Binding a strand edge of a DUF190 protein

The surface covered by our binder was a largely hydrophobic strand edge, with its neighbouring strands and loops, on the DUF190 domain-containing protein of Aciditerrimonas ferrireducens. The 71-residue minibinder paired its first strand with that edge, flanked by its first helix and second strand. Every structure and binding outcome here was predicted by computation, not measured.

Target sequence: MVELAAGGLGAWSWEPAARLRIWCRVDDHYRHHDLISELLQRARAMGLAGATVRQAEVGFGTTGLLRHRHLLRDDAPAVFEAVDRPTRIDRFRKELGDLAGSLVIVQQPVLVLGGSLP

Starting binder: SFEELAEFVFDILEENEDILIMVLFDEKEDAEELKEFLEELNEESEDDLDIEITKMPWNGEEKWVVNAEQV

Each design was made from the baseline, the best binder so far, and its replacements were carried forward only if it did better.

1. Aspartate in place of Val23, with serine in place of Pro57, was predicted to leave the binder about as potent as the baseline. On the first strand, Asp23 kept target Leu113 but lost Trp12. On the second, Ser57 traded packing against target Thr52 for a backbone hydrogen bond with Ala51. Gains and losses may have cancelled.

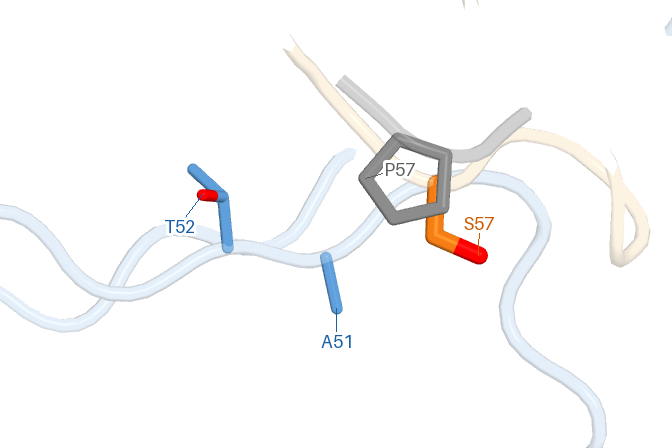
Serine (orange) in place of Pro57 (gray), with target Ala51 and Thr52 (blue). Each close-up shows one of several predicted models, with close polar atoms joined by dashes; only those that persist from model to model count as bonds in the text.

2. Introduced into the baseline, glycine in place of Val23 and valine in place of Trp58 produced a loss in predicted binding. The second-strand tryptophan had spread across target residues including Ala49, Val83 and Val112, and hydrogen-bonded to the Ser116 backbone. Valine only grazed Ala49, while Gly23 gave up packing on target Trp12 and Leu113. Either truncation could have been responsible.

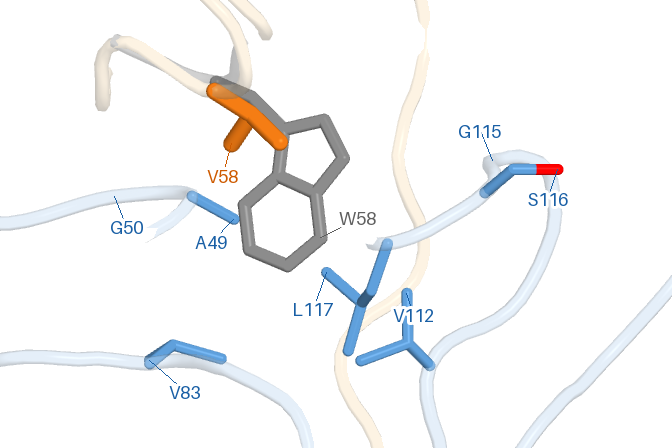
Valine in place of Trp58, with target Ala49, Val83, Val112 and Ser116.

3. Between the baseline and a design with leucine in place of Phe8 and phenylalanine in place of Leu20, the better predicted binder was the baseline. In the first helix, Leu8 no longer reached target Leu113. On the pairing strand, Phe20 lost the backbone hydrogen bond with target Pro109, suggesting that the ring fitted poorly.

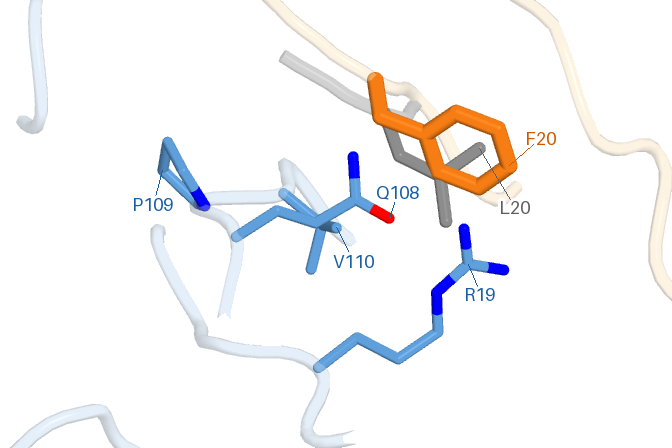
Phenylalanine in place of Leu20, with target Arg19, Pro109 and Val110.

4. With alanine in place of Asp18 and arginine in place of Glu69, the binder's modelled hold loosened. Both original residues had hydrogen-bonded to target Gln108, Asp18 through its loop backbone and Glu69 from the third strand. Neither bond survived, which probably explained the loss.

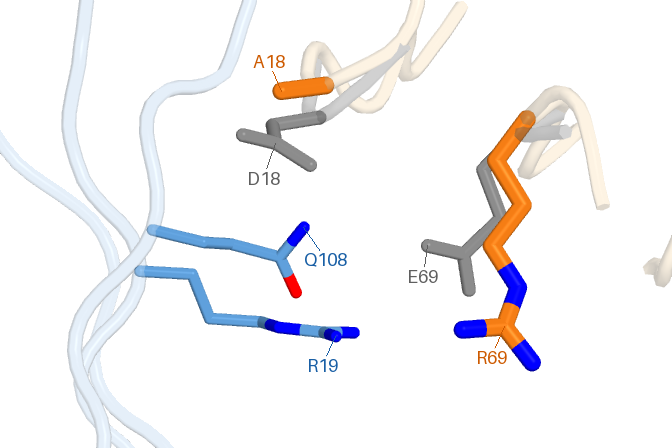
Alanine in place of Asp18 and arginine in place of Glu69, with target Arg19 and Gln108.

5. Once leucine stood in place of Ile19 and arginine in place of Asn59, binding was expected to increase over the baseline. Both sat in loops. Leu19 kept target Pro109 and Val110 and added Leu111. Arg59 kept the backbone pairing with target Ala49, exchanging a hydrogen bond to target Ser116 for a salt bridge with target Glu15. Hydrophobic fit, charge pairing or both may have helped, and this design became the baseline.

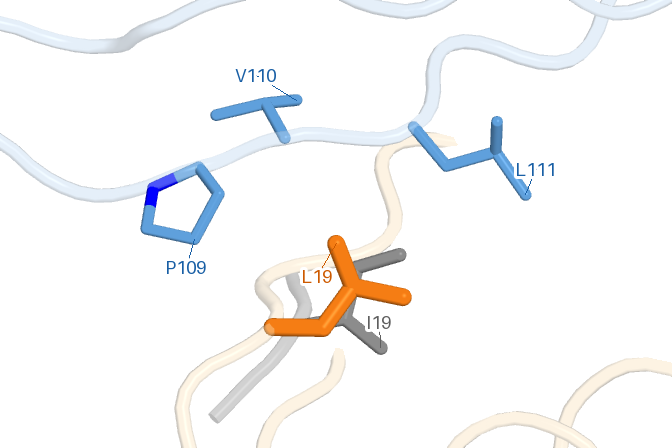
Leucine in place of Ile19, with target Pro109, Val110 and Leu111.

6. Valine in place of both Leu20 and Trp58 was predicted to render the binder less potent than the baseline. Val20 preserved the leucine's contacts, but Val58 lost target Ala49, Val83 and Val112, and the binder shifted on the target. The missing indole seemed the likelier cause.

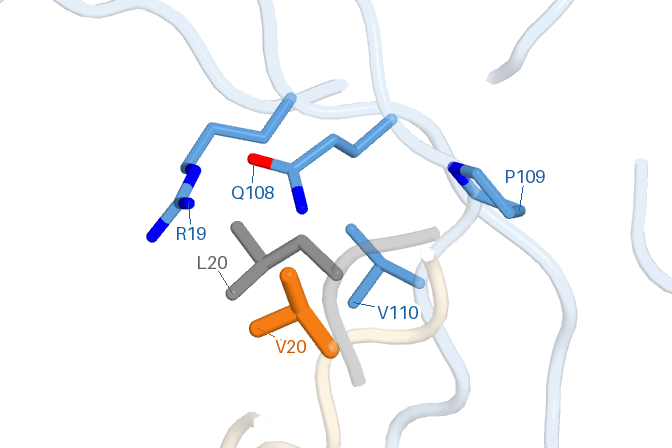
Valine in place of Leu20, with target Arg19, Gln108 and Val110.

7. Introduced into the baseline, leucine in place of Phe2 and isoleucine in place of Leu20 reduced predicted binding. At the start of the first helix, Leu2 let go of target Leu117. Ile20 stayed paired but leaned on target Gln108 instead of Arg19 and Val110, and the binder's hydrogen bonds to Gln108 disappeared. Branching beside the backbone may have suited this spot poorly.

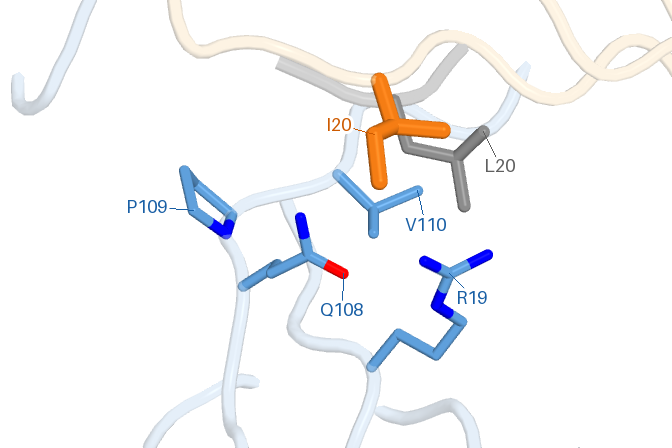
Isoleucine in place of Leu20, with target Arg19, Gln108 and Val110.

8. Between the baseline and a design with tryptophan in place of Phe2 and alanine in place of Leu19, the better predicted binder was the baseline, by a wide margin. Trp2 still rested on target Leu117, whereas Ala19 lost the packing against target Pro109, Val110 and Leu111. That pointed toward the shortened loop side chain.

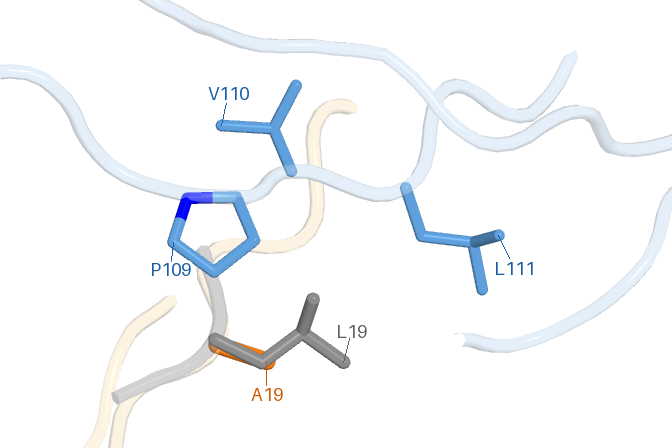
Alanine in place of Leu19, with target Pro109, Val110 and Leu111.

9. With threonine in place of Leu20 and tyrosine in place of Arg59, the computed hold loosened. Thr20 left target Arg19 and hydrogen-bonded to Gln108, which lost its bonds to binder Asp18 and Glu69. Uncharged Tyr59 kept target Ala49 but forfeited the salt bridge. Both replacements had plausible costs.

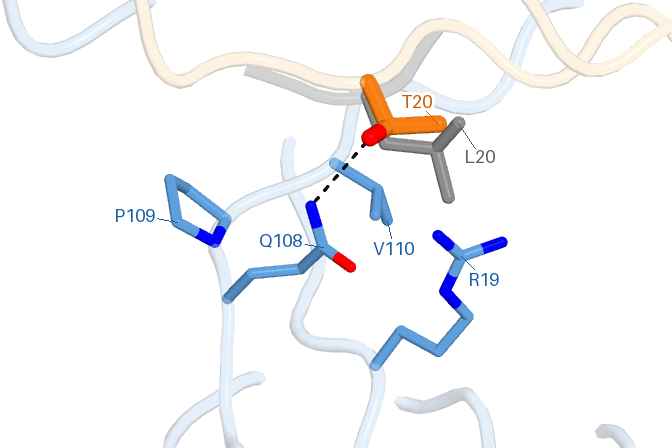
Threonine in place of Leu20, with target Arg19, Gln108 and Val110.

10. Once isoleucine stood in place of both Phe8 and Leu20, binding was expected to fall below the baseline. Ile8 touched target Leu9 instead of Leu113. Ile20 again abandoned target Arg19 and Val110 for Gln108, and the hydrogen bonds to that glutamine again vanished, suggesting that Ile20 disturbed them.

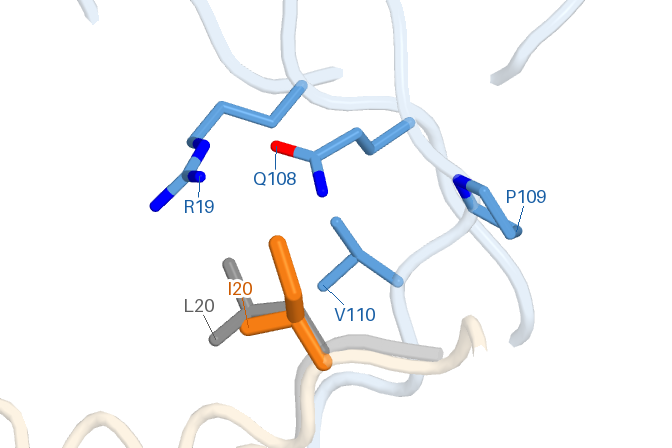
Isoleucine in place of Leu20, beside target Arg19 and Gln108 through Val110.

11. Isoleucine in place of Leu5, with lysine in place of the binder's Glu15, was predicted to leave potency about level with the baseline. Both lay in the first helix. Ile5 kept target Trp12 and added Leu117 and Pro118 without evident benefit. Position 15 made no lasting contact with either charge.

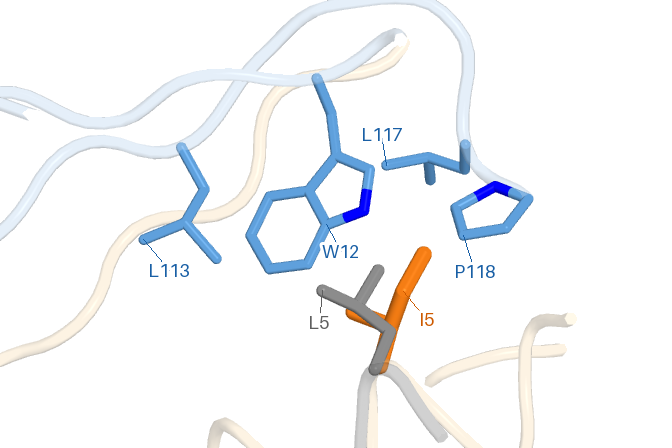
Isoleucine in place of Leu5, with target Trp12, Leu117 and Pro118.

12. Introduced into the baseline, glutamine in place of Glu3 and valine in place of Leu5 produced little net change in predicted binding. Helix position 3 did not engage the target before or after, and the smaller Val5 still reached target Trp12.

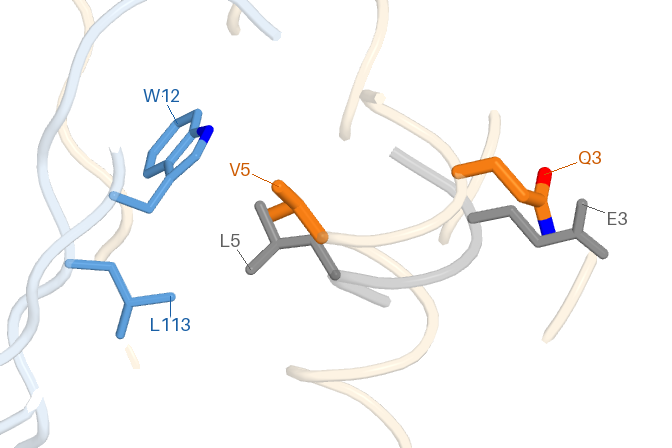
Valine in place of Leu5 and glutamine in place of Glu3, with target Trp12 and Leu113.

13. Between the baseline and a design with histidine in place of Leu5 and arginine in place of Phe25, neither was clearly the better predicted binder. His5 kept target Trp12 and added Leu117 and Pro118. On the first strand, Arg25 lost target Trp12 but kept Leu117 and hydrogen-bonded to the Gly115 backbone, perhaps an even trade.

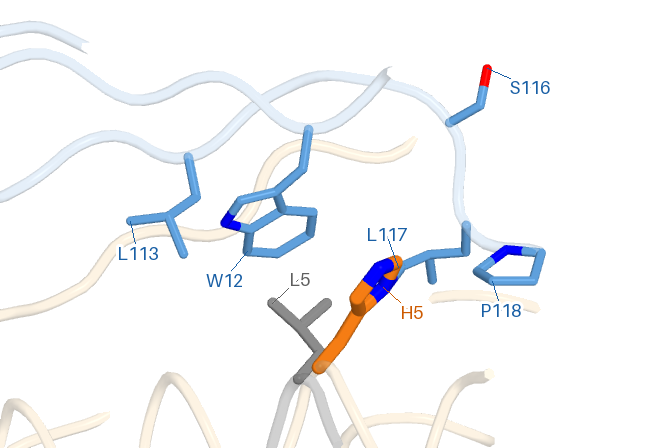
Histidine in place of Leu5, with target Trp12, Leu117 and Pro118.

14. With phenylalanine in place of Leu20 and leucine in place of Met22, the modelled hold loosened sharply. Phe20 again lost the backbone bond with target Pro109, and the bonds to target Gln108 went too. Leu22 kept target Val83 but moved from Val110 to Val112. Reshaping neighbouring side chains on the pairing strand may have compounded the damage.

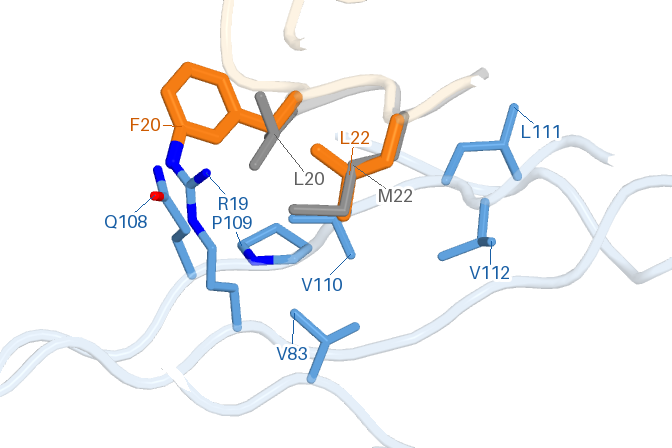
Phenylalanine in place of Leu20 and leucine in place of Met22, with target Arg19, Val83 and Gln108 through Val112.

15. Once glutamine stood in place of the binder's Glu15 and glycine in place of Leu19, binding was expected to drop far below the baseline. Position 15 remained unengaged. Gly19 lost target Pro109, Val110 and Leu111, and binder Leu20 lost its backbone bond with Pro109. As with alanine, removing the leucine's bulk probably unseated this loop.

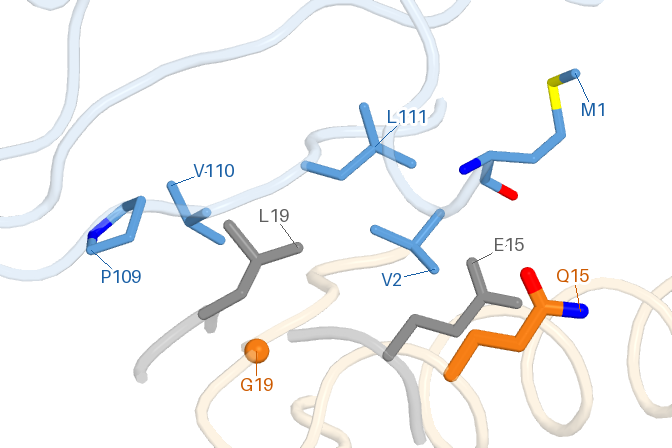
Glycine in place of Leu19 and glutamine in place of Glu15, with target Val2 and Pro109 through Leu111.

16. Isoleucine in place of Phe2, with arginine in place of Pro57, was predicted to render the binder less potent than the baseline. Ile2 lost target Leu117, while Arg57 left target Thr52 and merely brushed Ala49 and Gly50. Unlike the earlier serine, it gained no backbone bond that might have compensated.

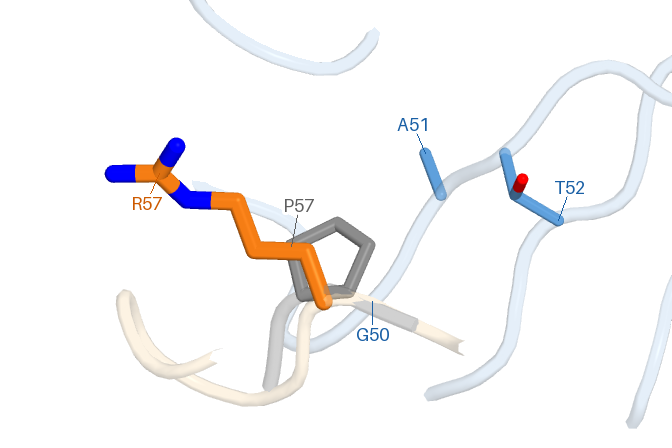
Arginine in place of Pro57, with target Gly50, Ala51 and Thr52.

17. Introduced into the baseline, asparagine in place of Asp18 and phenylalanine in place of Met56 produced a gain in predicted binding. Asn18 preserved the backbone bond to target Gln108. On the second strand, methionine had only skimmed target Thr52 and Val83, whereas the ring settled against both and Gly50. A flat ring suits the space over a glycine, making Phe56 the likelier contributor, though it was not tested alone. This design became the baseline.

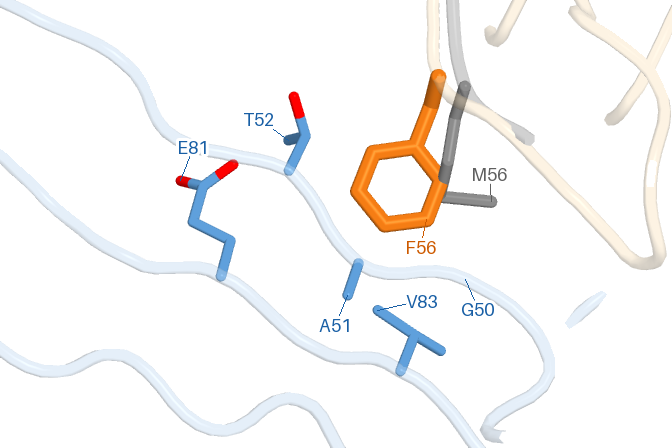
Phenylalanine in place of Met56, with target Gly50, Thr52 and Val83.

18. With alanine in place of Phe8 and serine in place of Phe56, the computed hold loosened. Ala8 lost target Trp14 and Leu113, and Ser56 lost target Gly50, Thr52 and Val83. The binder shifted, bringing its Leu5 and Val9 onto target Trp14, but this apparently could not make up for the missing rings.

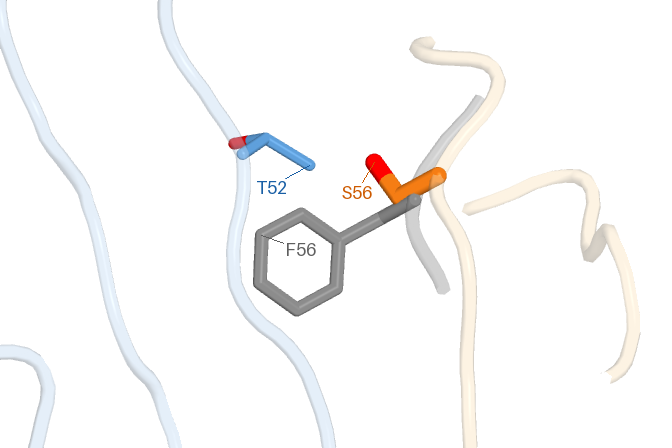
Serine in place of Phe56, with target Thr52 and the old binder laid onto the new pose.

The best design overall was the seventeenth, predicted to bind better than the start and modelled with a confident interface. It carried asparagine in place of Asp18, leucine in place of Ile19, phenylalanine in place of Met56 and arginine in place of Asn59.

Final binder: SFEELAEFVFDILEENENLLIMVLFDEKEDAEELKEFLEELNEESEDDLDIEITKFPWRGEEKWVVNAEQV

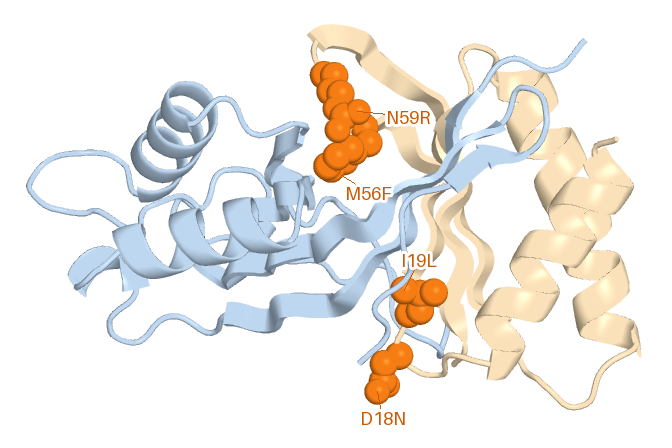
The final complex, with the target pale blue, the binder pale orange and the side chains changed from the start as orange spheres.

So what did this target want? The predictions favored a binder strand paired through positions 20, 22 and 24 with target Pro109, Leu111 and Leu113, with leucines at 19 and 20 and methionine at 22. Around it they favored aromatic side chains: binder Phe8 against target Trp14 and Leu113, and binder Phe56 and Trp58 over the patch around target Gly50 and Val83. At the margins, they favored hydrogen bonds from positions 18 and 69 to target Gln108, and an arginine at 59 facing target Glu15.

Binder positions 3 and 5 tolerated the replacements tried, and 15 tolerated a charge reversal. The predictions disfavored designs that shrank 8, 19, 56 or 58, or put an aromatic or beta-branched residue at 20. Designs replacing Phe2 also fared worse, although it had no steady contact in the final model. Because replacements always came in pairs, each preference for a single position remained an inference.